# Reading a minibinder's interface with HutX

The target was the heme utilization cytosolic carrier protein HutX from Campylobacterales: MSDLKKQIDELFEDKKMSVYDAAKQLNVREYDILQYRGDDEFKEVSAENLMKIFEEVSTWGEMLFIKNTPEFIIEIKVSVPMPKKAKGFLNFTDKSGFLGGHLKEESIASIGFVSTKFMGFLGHSLHFYDADHNVIFKLFVNRNEKMKLDEAQEQKFLALKNSF

The starting design was a 66-residue minibinder: MSLFKQFSEEQQEWSKNYFRYIVGGEPEEEKLEKAIEKLYDLYAKKKYIPDAQFVEARKIIKEFGL

Predicted complex (target, then binder):
């Protein structure tokens, strides 16, 4: 336990490795790394807040959607529409330029607000967790051409996080 | 001036430490900086920073003979 924490501190704090890469290198979940971080870096809320989160996110404009699987890593800039609940799913519109699809509502057990660095770049993301705290997908605050965070989205992310 | 060089000294040092870690040993500073500059330019063209960076970083490291 304390040895794992020291390994995480070396890889994550000293080398500013992404949580994804650190988790892969240590063969642990990203959640295993994030649970050692303070509230300024990680805050978890229950899935009862899922619709409130989508209400907010649906007003933020374009974000980075990431889904990581061993076979396929998907990275897409999309806007997230307000989903409609029906038949156990959250149903996203098929409107052009927006995220489309069907998210099984019961698959999400909690949501993490993650504010961590990679190579010194601060990033903000929502991690959507299943019951085992495996990441189902992520939404990242957008960046401009100089790799700076979108200021309006950053403030909205932080405001939403602090409302819980 | 490169995008990398436009960042603070602290940001530049964090990027160098990341690359030193994945390269190992004592890489030549000029090659290290050129590799990082290329990675920053790639991120700027994408307008995002991917989670899974080891594959991209290793390709750049190989390209620069690190």
């Amino acid at each position: 336990m304390s040895d794992l924490k020291k390994q995480i501190d070396e890889l994550f704090e000293d080398k500013k490795m992404s949580v994804y890469d650190a988790a892969k290198q240590l063969n642990v979940r990203e959640y295993d790394i994030l649970q050692y971080r303070g509230d300024d870096e990680f805050k978890e809320v229950s899935a009862e807040n899922l619709m409130k989160i989508f209400e907010e996110v649906s007003t933020w404009g374009e974000m980075l959607f990431i889904k990581n699987t061993p076979e396929f890593i998907i990275e897409i800039k999309v806007s997230v529409p307000m989903p409609k609940k029906a038949k156990g799913f959250l149903n996203f519109t098929d409107k052009s330029g927006f995220l489309g699809g069907h998210l099984k509502e019961e698959s999400i057990a909690s949501i993490g607000f993650v504010s961590t660095k990679f190579m010194g770049f601060l990033g903000h993301s929502l991690h959507f967790y299943d019951a085992d705290h495996n990441v189902i997908f992520k939404l990242f605050v957008n960046r401009n051409e100089k790799m700076k965070l979108d200021e309006a989205q950053e403030q909205k992310f932080l405001a939403l996080k602090n409302s819980f | 001036m490169s995008l990398f060089k436009q960042f603070s000294e602290e940001q530049q040092e964090w990027s160098k430490n990341y690359f030193r870690y994945i390269v190992g040993g004592e890489p030549e500073e000029e090659k290290l900086e050129k590799a990082i500059e290329k990675l920053y330019d790639l991120y700027a063209k994408k307008k995002y920073i991917p989670d899974a960076q080891f594959v991209e970083a290793r390709k750049i490291i190989k390209e620069f003979g690190l």

The site on HutX combined a helical edge around Asp21, strands bearing Glu75, Phe118 and Phe140, and loops presenting the hydrophobic Met119, Phe121 and Met147. The binder met it with three helices and adjoining loops.

All structures and effects were computed, not measured, with each effect drawn from a comparison of predicted interfaces. Each binder mutant was made from, and judged against, the incumbent, the best design so far.

## Helix 1 and the loop over the strands

Asn17Lys was predicted to strengthen binding and was kept. Both side chains, on helix 1, only grazed target Asp14 and Lys15. Binder Phe54 gained a backbone hydrogen bond to target Asp21, but the local contacts did not explain the gain.

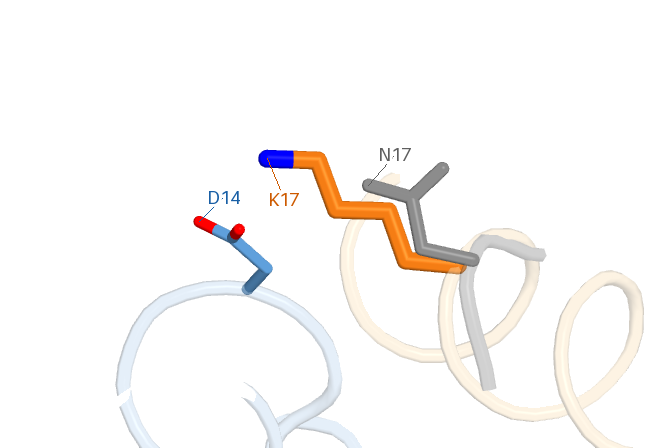
Asn17Lys beside target Asp14, with the old side chain gray, the new one orange and the target blue. These views use one predicted model apiece and draw its polar contacts as dashes; the discussion ignores those that don't recur across predictions.

Trp14Ala with Lys47Gln also strengthened predicted binding, giving a new incumbent. On helix 1, alanine still touched target Lys16 and exchanged Gly120 for Met119, while binder Lys17 and Tyr18 settled against target Lys16. In the loop, glutamine kept lysine's contacts with target Lys77, Asn144 and Glu145. Less bulk at 14 or less positive charge near Lys77 may have helped.

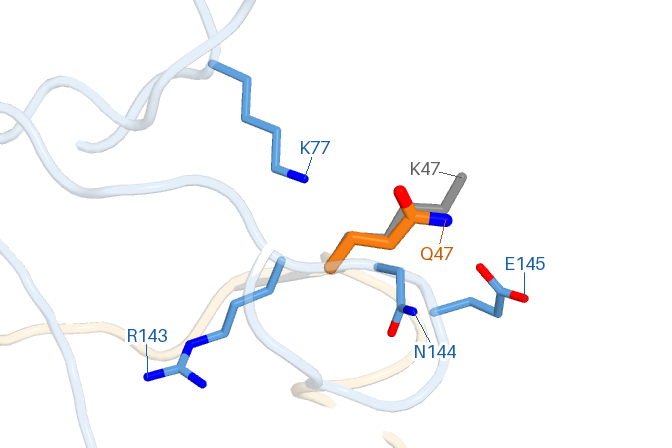
Lys47Gln with target Lys77, Arg143, Asn144 and Glu145.

Tyr48Met with Ile49Ser was predicted to strengthen binding, and both were carried forward. Methionine gave up tyrosine's hydrogen bond to target Glu75. Serine left isoleucine's largely hydrophobic partners, met target Phe140, and bonded to Glu75 through both backbone and side chain. The loop may have sat better this way, though neither substitution was tested alone.

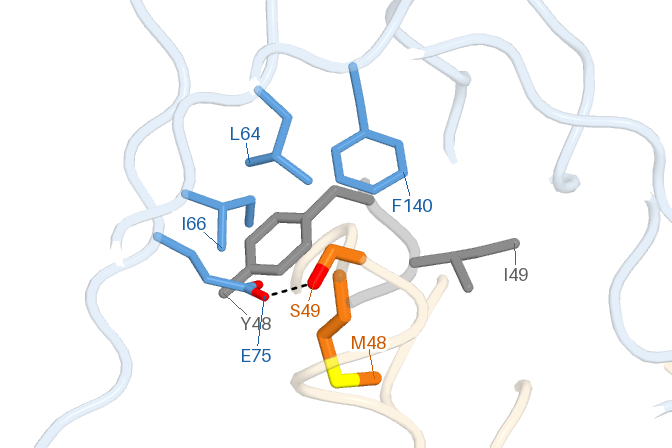
Tyr48Met and Ile49Ser with target Leu64, Ile66, Glu75 and Phe140, the old binder overlaid on the new pose.

## The helical faces

Tyr21Met with Leu39Met was predicted to weaken binding greatly and was dropped. On helix 1, Met21 lost tyrosine's hydrogen bond to target Gln25 and its contacts with Lys15 and Met17. On helix 2, Met39 lost leucine's hold on target Met119. Flexible methionines apparently could not replace one or both shapes.

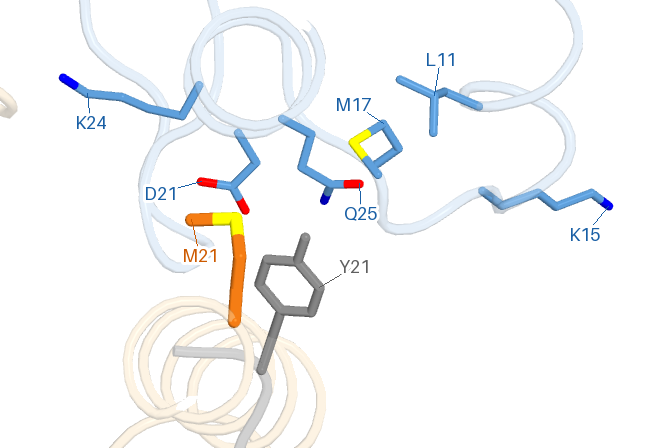
Tyr21Met with target Lys15, Met17, Asp21 and Gln25.

Tyr40Phe with Tyr43Gln left predicted binding about the same, so the incumbent stayed. On helix 2, Phe40 still lay against target Met119, Phe121 and Met147, suggesting that the hydroxyl was dispensable. Gln43 kept target Met147 but lost Arg143 and Glu145.

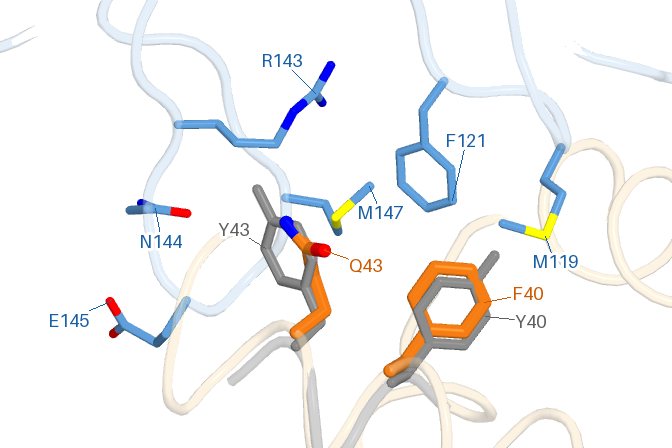
Tyr40Phe and Tyr43Gln with target Met119, Phe121, Arg143, Glu145 and Met147.

Gln11Met with Tyr40Val sharply weakened predicted binding and was discarded. Met11, on helix 1, kept target Phe121 but lost Gly120. Val40 scarcely reached target Met147 and lost Met119 and Phe121. Valine was probably too short for a patch that either aromatic ring could cover, although Met11 may have shared the cost.

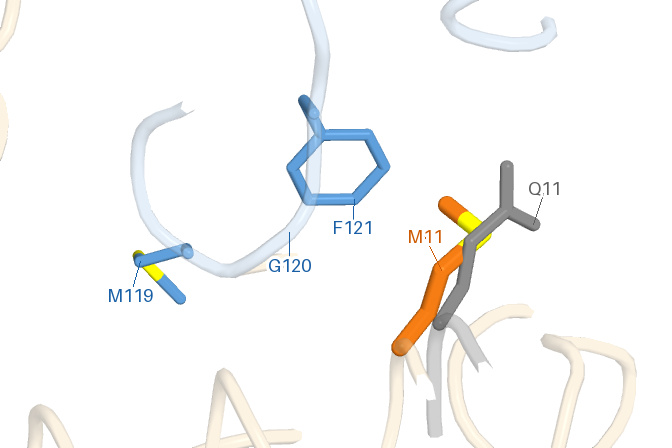
Gln11Met with target Met119, Gly120 and Phe121.

Tyr21Gln with Pro50Phe was predicted to weaken binding and was not kept. Glutamine retained target Lys15 but lost Met17 and the hydrogen bond to Gln25. At the start of helix 3, phenylalanine kept target Phe118 and traded Phe140 for a wider surface including Phe121 and Arg143. Broader contact did not ensure a better design.

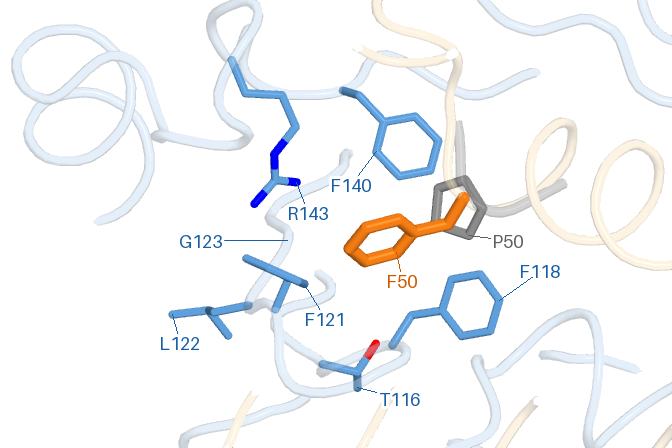
Pro50Phe with target Phe118, Phe121, Phe140 and Arg143.

Phe7Ser with Tyr21Leu weakened modelled binding, leaving the incumbent in place. In the N-terminal loop, serine lost the ring's contacts with target Phe121 and Met147. Leucine touched target Asp21 in place of tyrosine's partners and had no hydroxyl to offer Gln25. Either loss could have mattered.

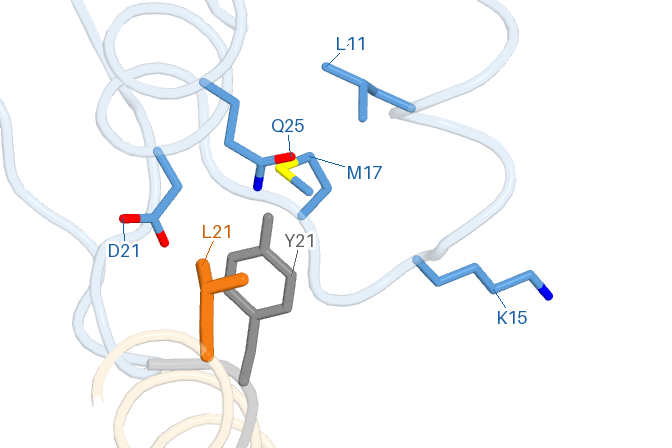
Tyr21Leu with target Lys15, Met17, Asp21 and Gln25.

## The end of helix 2 and its loop

Ser49Arg was predicted to weaken binding and was set aside. Arginine rested against target Glu75 but lost serine's hydrogen bonds to it and the contact with Phe140. A small, well-placed hydroxyl seemed to suit this acid better than a long side chain of opposite charge.

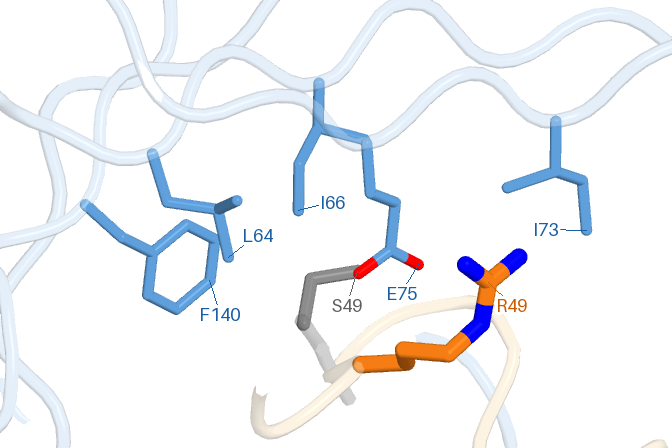
Ser49Arg with target Leu64, Ile66, Glu75 and Phe140.

Tyr43Leu with Ser49Arg greatly weakened predicted binding and was dropped. Arginine now formed a salt bridge with target Glu75, but leucine lost target Arg143 and Glu145 and only brushed Met119 and Met147. Comparison with Ser49Arg alone implicated leucine in the extra cost, perhaps because it loosened the Met147 contact that tyrosine and glutamine both maintained.

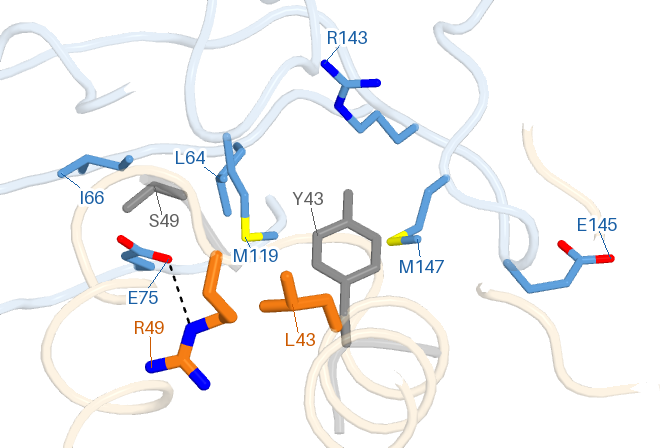
Tyr43Leu and Ser49Arg with target Glu75, Met119, Arg143, Glu145 and Met147.

For Ala44Asn, the prediction was weaker binding, and alanine stayed. This helix 2 position had only skimmed target Glu145, whereas asparagine hydrogen-bonded to the backbone of target Lys146. Binder Tyr43 and Gln47 lost target Glu145 and Asn144, respectively, so the new bond may have come at its neighbours' expense.

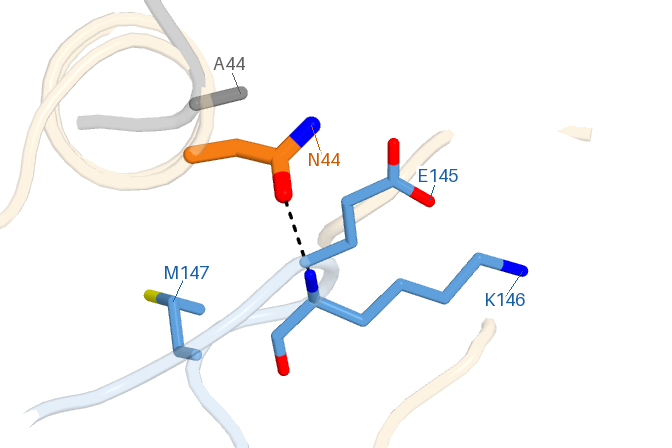
Ala44Asn with target Glu145, Lys146 and Met147.

## Around helices 1 and 3

Ala14Tyr was predicted to weaken binding and was not retained. Tyrosine kept target Lys16 and Met119 and added Lys117 and Gly120, but binder Tyr18 lost target Phe118. Bulk here plausibly disturbed the seating of helix 1, consistent with the earlier mutant that removed tryptophan.

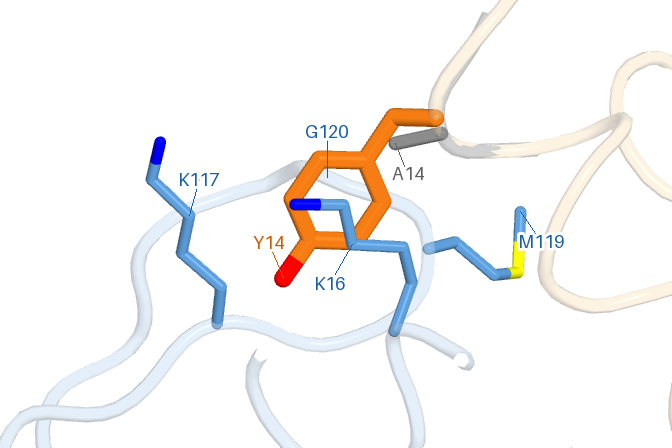
Ala14Tyr with target Lys16, Lys117, Met119 and Gly120.

Leu3Tyr with Ala52Tyr weakened computed binding, so the incumbent stood. Near the N-terminus, Tyr3 lost leucine's contact with target Lys146 and hardly met Met147. On helix 3, Tyr52 reached target Ile73, where alanine had only grazed Glu75. Binder Tyr18 and Tyr40 also lost contacts, suggesting that the added bulk shifted the fit.

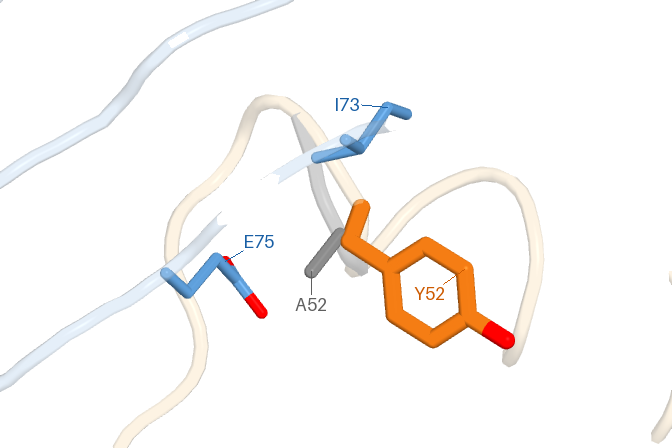
Ala52Tyr with target Ile73 and Glu75.

Met48Asn with Phe54Tyr made little difference to predicted binding and was not adopted. Loop position 48 remained at the fringe of target Leu64 and Glu75. On helix 3, either ring at 54 lay against target Tyr20, Asp21 and Lys24.

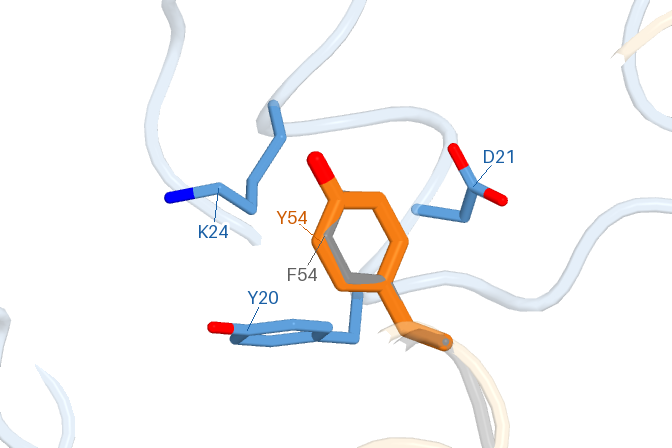
Phe54Tyr with target Tyr20, Asp21 and Lys24.

Ala14Asp with Arg58Asn was predicted to weaken binding and was discarded. The new aspartate formed a salt bridge with target Lys16 but exchanged Met119 for Gly120. On helix 3, asparagine lost arginine's salt bridge with target Asp21, while binder Tyr18 lost packing against Asp21 and Phe118. The new charge pair apparently did not offset these losses.

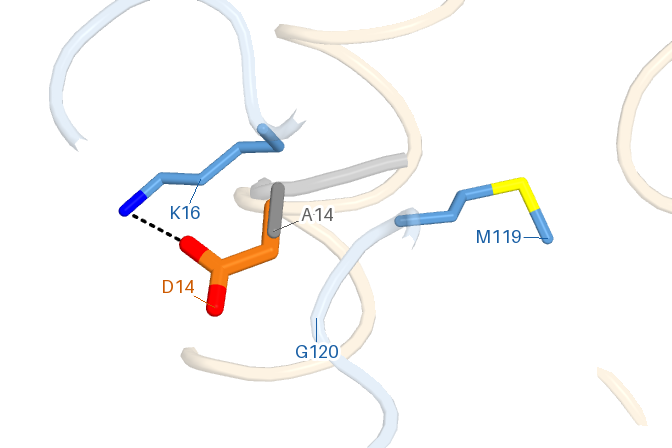
Ala14Asp with target Lys16, Met119 and Gly120.

Pro50Glu with Phe54Ser left predicted binding essentially unchanged, and the incumbent remained. Glutamate kept proline's contacts with target Phe118 and Phe140 and added Ser18. Serine lost target Tyr20 and Lys24 but kept Asp21 and hydrogen-bonded to Ser18, perhaps compensating for the missing ring.

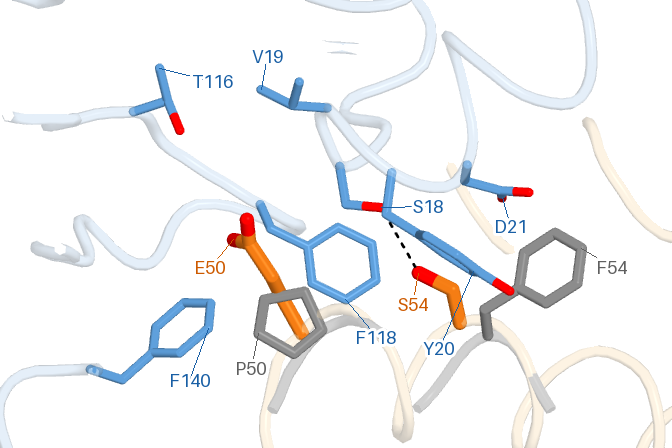
Pro50Glu and Phe54Ser with target Ser18, Tyr20, Asp21, Phe118 and Phe140.

## The whole interface

The best design carried Trp14Ala, Asn17Lys, Lys47Gln, Tyr48Met and Ile49Ser, and was predicted to bind far more strongly than the start.

Its sequence was: MSLFKQFSEEQQEASKKYFRYIVGGEPEEEKLEKAIEKLYDLYAKKQMSPDAQFVEARKIIKEFGL

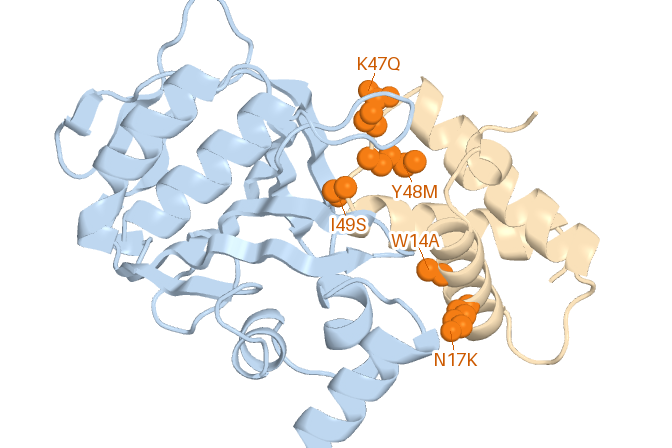
The final complex, with the target pale blue, the binder pale orange and side chains that differ from the start as orange spheres.

The predictions favored a binder that covered target Met119, Phe121 and Met147 with hydrophobic side chains: Phe7, Leu39 and an aromatic ring at 40, supported by a residue at 43 that reached Met147. At the target's helical edge, they favored binder Tyr21 bonding to Gln25, and binder Tyr18 and Arg58 engaging Asp21. This evidence came from paired substitutions, and Tyr18 was never varied. Nor was binder Asp51, which formed a salt bridge with target Lys138.

Single substitutions gave firmer guidance, favoring lysine over asparagine at binder position 17, a small alanine at 14 and 44, and serine at 49 to hydrogen-bond with target Glu75. Binder positions 48, 50 and 54 tolerated some polar replacements. The predictions argued against bulk at 14, arginine at 49, leucine at 43 alongside that arginine, and removing the rings at 7, 21 or 40.